Designing a nanobody against a Tox-PL domain-containing protein

The target is a Tox-PL domain-containing protein from Chitinophaga fulva: MEKGRAPSFLENYFGRKFTYNLTIDQIKGRVGKPGDLGIVISIRGGGSAHVFNIYNNRGIIQFLDAQTGKVANLKDNYKVFGLLRTN

The starting nanobody, numbered sequentially along its chain, is: QVQLVETGGGLVQAGGSLRLSCVASGGTFRIIAMGWFRQAPGKERDFVAGIKWSDGTTYYQDSVKGRFTISRDNAKNTVYLQMNSLKPEDTAVYYCKASILLPGIPPFLRFVWGRGTLVTVSS

Every structure and binding outcome here comes from computation, and nothing has been measured.

What do K52F, Y59A and L109I do to the starting nanobody? The variant is predicted to bind far more weakly. Originally, K52 and Y59 both hydrogen-bond to the target's S8, and L109 rests against its L10, I39 and A66. Removing both hydrogen-bonding groups could matter, but the variant has no reliable placement to inspect. The starting design remains the parent, the best so far, on which each round builds.

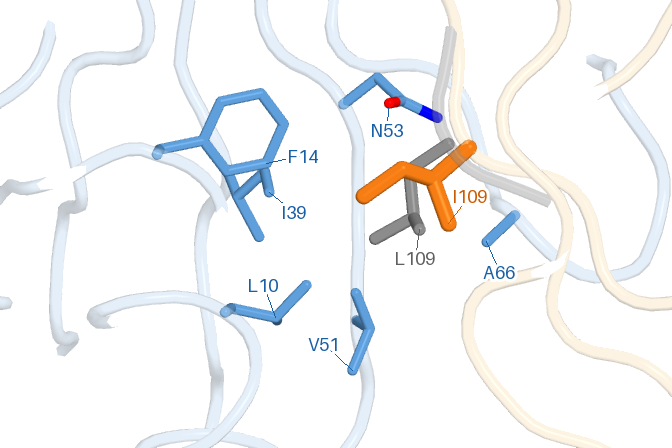
L109I near target residues L10, I39 and A66, with the old side chain gray, the new one orange and the target's residues blue. Throughout, dashed lines are the polar contacts of just the one model drawn; the discussion ignores those that don't recur across predictions.

How does the CDR3 pair L101Y and L109V fare? Predicted binding is tighter, and this becomes the parent. Y101 keeps the leucine's contacts with the target's Y13 and F14, plausibly a good match of ring against rings. V109 trades the target's A66 for F14 while staying on L10 and I39 and keeping a backbone hydrogen bond to N53. Either substitution could account for the gain.

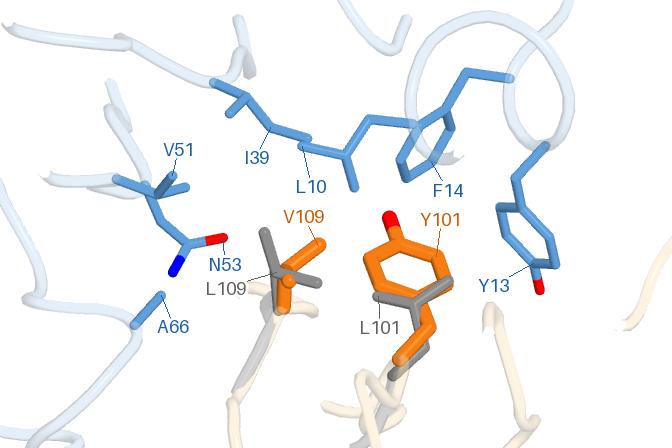
L109V and L101Y with target residues L10, Y13, F14 and I39.

What about R30K, I32V and F111L? Together they are predicted to weaken binding greatly, so the parent stays. In CDR1, K30 only grazes the target's Y13, where arginine made firm contact, and V32 no longer reaches its F9 and L10. In CDR3, L111 keeps a backbone hydrogen bond with the target's A66 but loses F9 and Q67. All three side chains shrink, probably leaving this largely hydrophobic surface less well covered.

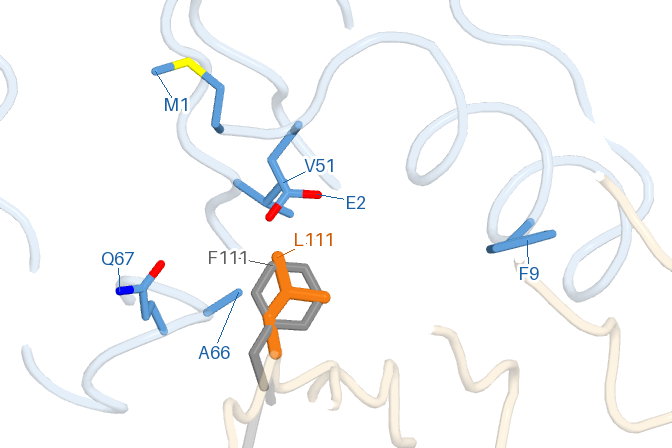
F111L among target residues F9, V51, A66 and Q67.

Do S54F, S99P and F111Y make a difference? Predicted binding is about the same, and none is kept. In CDR2, S54 only brushed the target's N12, and F54 finds no lasting partner. P99 touches the target's F9 as serine did, while Y111 retains most of the phenylalanine's contacts, including the backbone bond with A66.

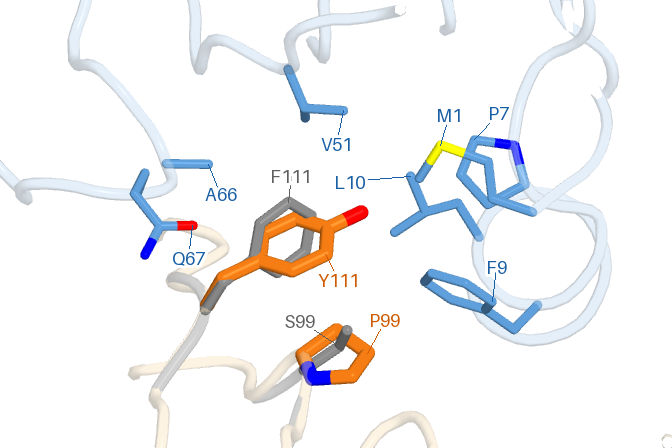
F111Y and S99P beside target residues F9, V51, A66 and Q67.

What happens with D55N, Y101H and P107M? This design is expected to bind more weakly and is set aside. Binder position 55 hardly reaches the target's N12 either way. H101 stays on the target's Y13 and F14, even adding a hydrogen bond to Y13, but M107 largely loses the proline's contact with L37. Replacing proline may also loosen the CDR3 loop.

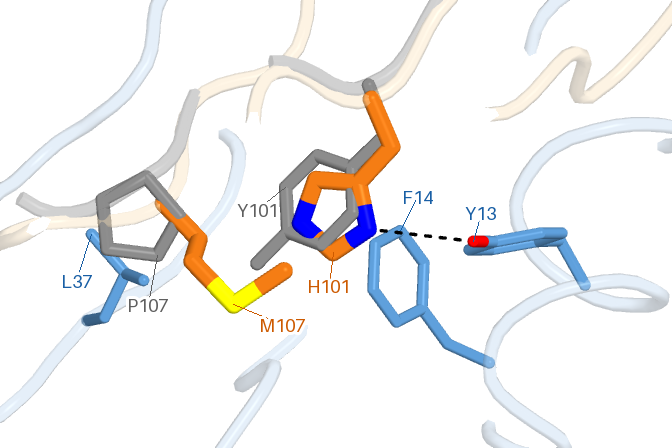
Y101H and P107M with target residues Y13, F14 and L37.

How do Y101W, R110F and F111Y work together? The prediction is much weaker binding, leaving the parent in place. W101 still meets the target's Y13 and F14, F110 touches A66 where arginine touched G69, and Y111 loses F9. Since F111Y was tolerated earlier, the bulky rings at binder positions 101 and 110 are likelier suspects, though the contacts do not settle it.

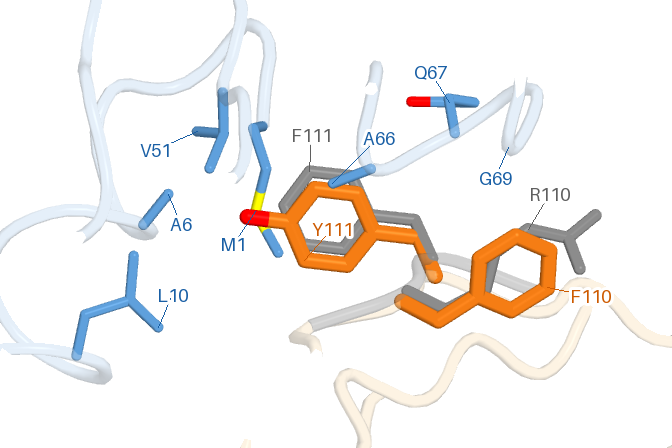
F111Y and R110F near target residues V51, A66, Q67 and G69.

What comes of G35D, K52R and F108L? The nanobody is predicted to bind more tightly, and all three carry forward. Where glycine made no steady contact, D35 in CDR1 forms a salt bridge with the target's R5. R52 leaves the target's S8 and F9 for N12, and L108 adds L64 to its contact with N53. The binder's K97 also pairs with the target's E2. Complementary charges are an appealing explanation, but no substitution is tested alone.

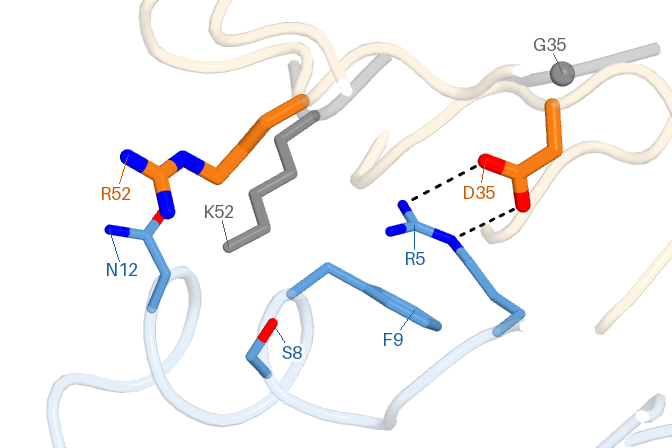
K52R and G35D with target residues R5, S8, F9 and N12.

Where do D35V, Y101N and V109T lead? Modelled binding is essentially unchanged, so the parent stands. V35 exchanges the salt bridge with the target's R5 for contact with F9. N101 loses the target's F14, and T109 loses L10 and F14 while keeping the backbone bond to N53. The contacts do not explain why these losses cost so little.

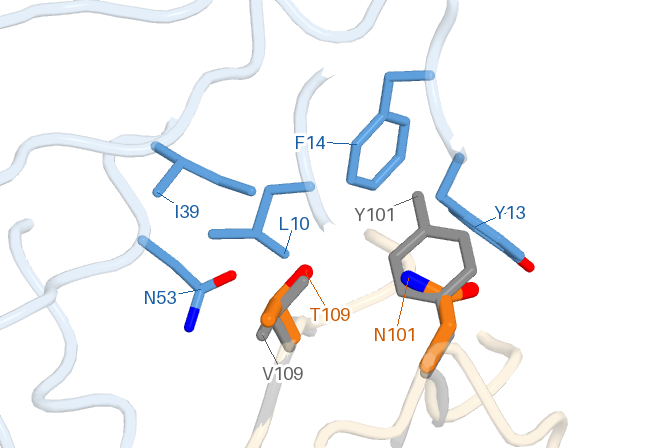
V109T and Y101N beside target residues L10, Y13, F14 and N53.

What is the effect of T57I, P103L and L108F? Binding is predicted to tighten, making this the new parent. Binder positions 57 and 103 have no steady target contact before or after. The restored F108 keeps the target's N53 and L64 and also reaches Y55, while the binder's P106 regains L37. The larger ring may cover this patch better, although indirect effects from the other two substitutions remain possible.

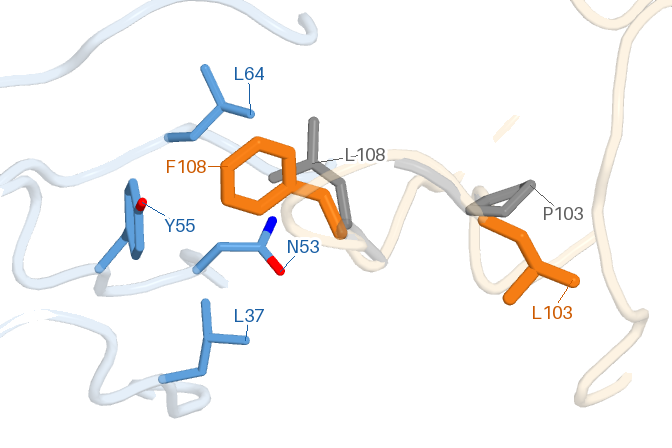
L108F and P103L with target residues L37, N53, Y55 and L64.

How does the design respond to R30W, Y59V and V109T? Predicted binding is far weaker, and the variant is dropped. It cannot be positioned with confidence, so only the parent's contacts are known: R30 skims the target's Y13, Y59 lies against R5, and V109 meets L10, F14 and I39. V109T was tolerated before, whereas both replacements of Y59 accompany an uncertain placement, hinting that this tyrosine matters.

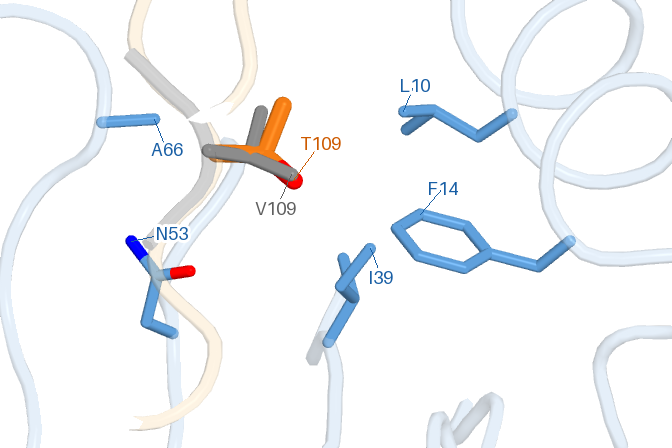
V109T overlaid on the parent's pose, near target residues L10, F14 and I39.

What do S99L, F108L and R110L bring? Predicted affinity stays about level, and the parent is retained. L99 touches the target's M1 and L10 where serine touched F9. L108 loses the target's Y55, and L110 stays on A66 but cannot make the arginine's hydrogen bond to that residue's backbone. New hydrophobic contact may offset the losses.

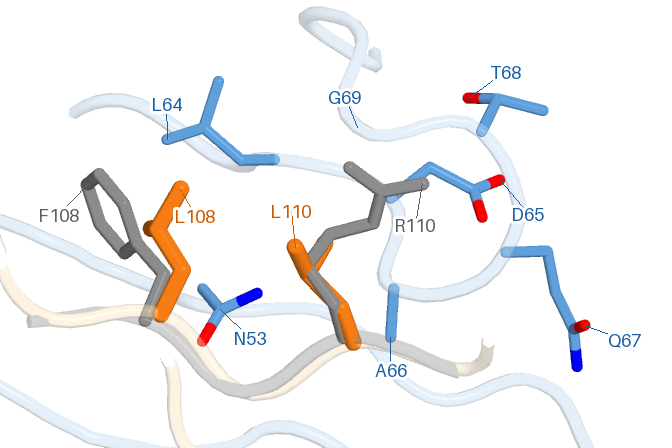
R110L and F108L near target residues N53, L64, A66 and G69.

And G50Y with F108Y and R110Q? This combination is predicted to bind more weakly and is not kept. Y50 in CDR2 reaches the target's M1 and R5, where glycine hardly made contact. However, Y108 loses the target's Y55, and Q110 gives up G69 and the hydrogen bond to A66. The leucines suffered similar losses without a net penalty, so added polarity or crowding by Y50 may contribute.

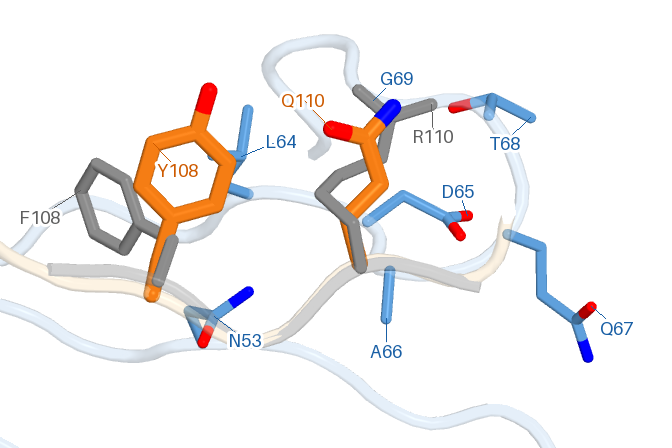
F108Y and R110Q alongside target residues N53, L64, A66 and G69.

What follows from D35H and S54Q? There is little predicted change, and the parent remains. H35 touches the target's F9 and loses the salt bridge to R5, but also removes a negative charge near the target's E2, so the effects may cancel. Q54 swaps the serine's hydrogen bond to the target's N12 for contact with Y13.

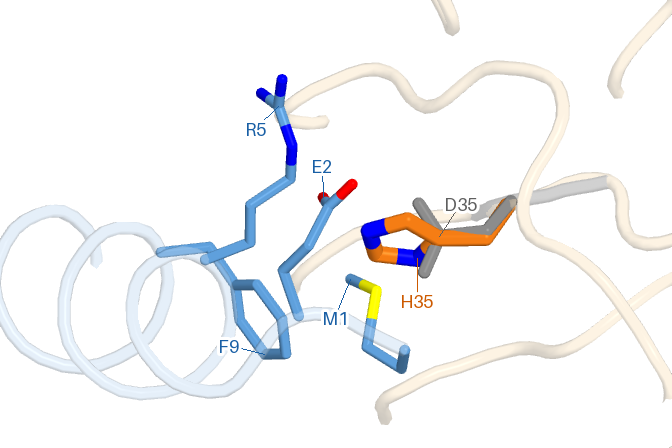
D35H among target residues E2, R5 and F9.

How do R52K, Y101G and V109I compare with the parent? They are expected to bind far more weakly and are discarded. K52 keeps the arginine's contacts with the target's F9 and N12. G101, having no side chain, leaves the target's Y13 and F14, and I109 loses L10. Uncovering the aromatic pair seems a likely cost, and glycine may make the loop more flexible too.

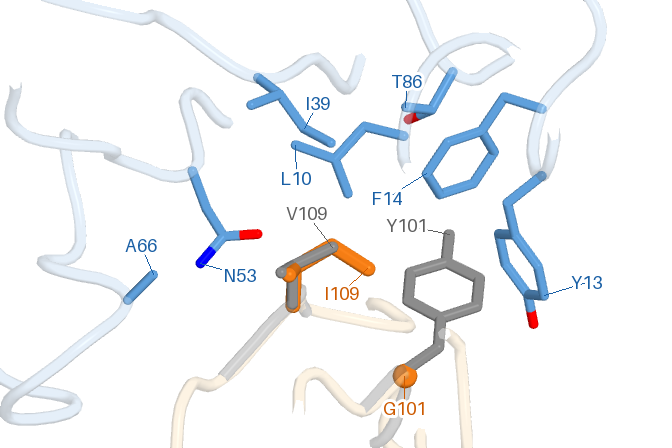
V109I and Y101G with target residues L10, Y13, F14 and I39.

What do A33N, S54F and S99D change? Computed binding is much weaker, so the parent holds. A33 and S99 had both touched the target's F9, and S54 had hydrogen-bonded to N12. The nanobody now docks differently, with N33 bonding to the target's N57, F54 against Q62 and D99 bonding to Y55. An amide and a charge beside the hydrophobic F9 ring may disfavor the original arrangement.

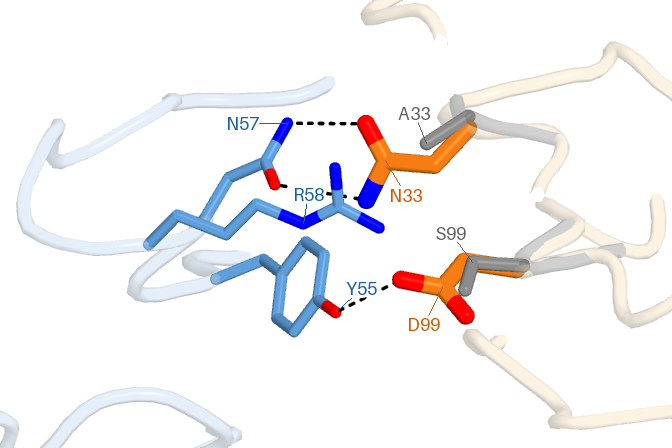
A33N and S99D near target residues Y55, N57 and R58, with the parent overlaid on the variant's pose.

What results from S54A, S99D and V109I? Again the prediction is far weaker binding, with no dependable placement, and none is kept. Alanine cannot make the serine's hydrogen bond to the target's N12, though other replacements there were tolerated. More suspect are D99, replacing a contact with the target's F9, and I109, at the site facing L10, F14 and I39. Each appears only in much weaker designs, though never alone.

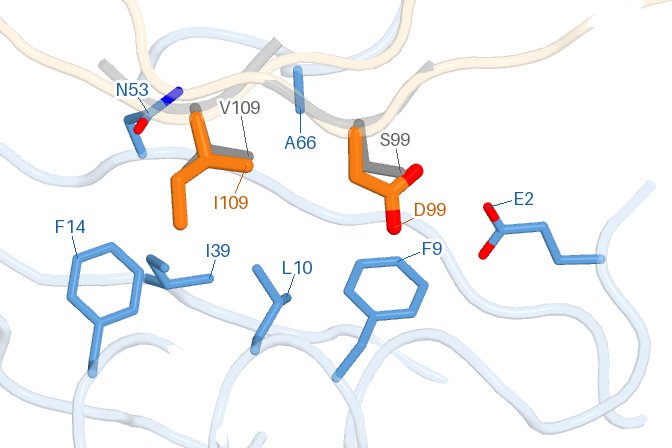
V109I and S99D overlaid on the parent's pose, near target residues F9, L10, F14 and I39.

The best design comes from round nine and carries G35D, K52R, T57I, Y101, P103L and V109, the two CDR3 residues Y101 and V109 dating from round two. It has a confidently modelled interface and is predicted to bind far more tightly than the starting nanobody.

Its sequence is: QVQLVETGGGLVQAGGSLRLSCVASGGTFRIIAMDWFRQAPGKERDFVAGIRWSDGITYYQDSVKGRFTISRDNAKNTVYLQMNSLKPEDTAVYYCKASIYLLGIPPFVRFVWGRGTLVTVSS

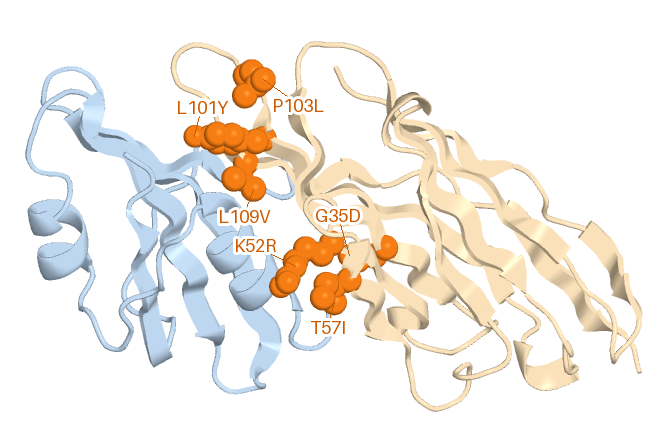
The final complex, with the target pale blue, the binder pale orange and side chains that differ from the start shown as orange spheres.

The predictions favor a binder that covers the target's helical F9, L10, Y13 and F14 and the neighboring strands with well-fitted, mostly nonpolar side chains. On the binder, that means I32, A33 and an uncharged residue at 99 against the target's F9, tyrosine at 101 against its Y13 and F14, and a compact valine at 109 against its L10, F14 and I39. The binder's P106, P107 and F108 cover the target's L37, Y55 and L64, and an aromatic residue at 111 suits its V51 and A66. Backbone hydrogen bonds from binder positions 109 and 111 tie CDR3 to the target's N53 and A66.

Around this core, the favored design places Y59 and D35 by the target's R5, K97 by its E2, R52 by its N12 and R110 by its A66, although D35 and R110 appear replaceable. The predictions argue against aspartate at binder position 99, isoleucine at 109, glycine or tryptophan at 101, and smaller side chains at 32, 59 or 111. Because substitutions always came in groups, each of these preferences is an inference.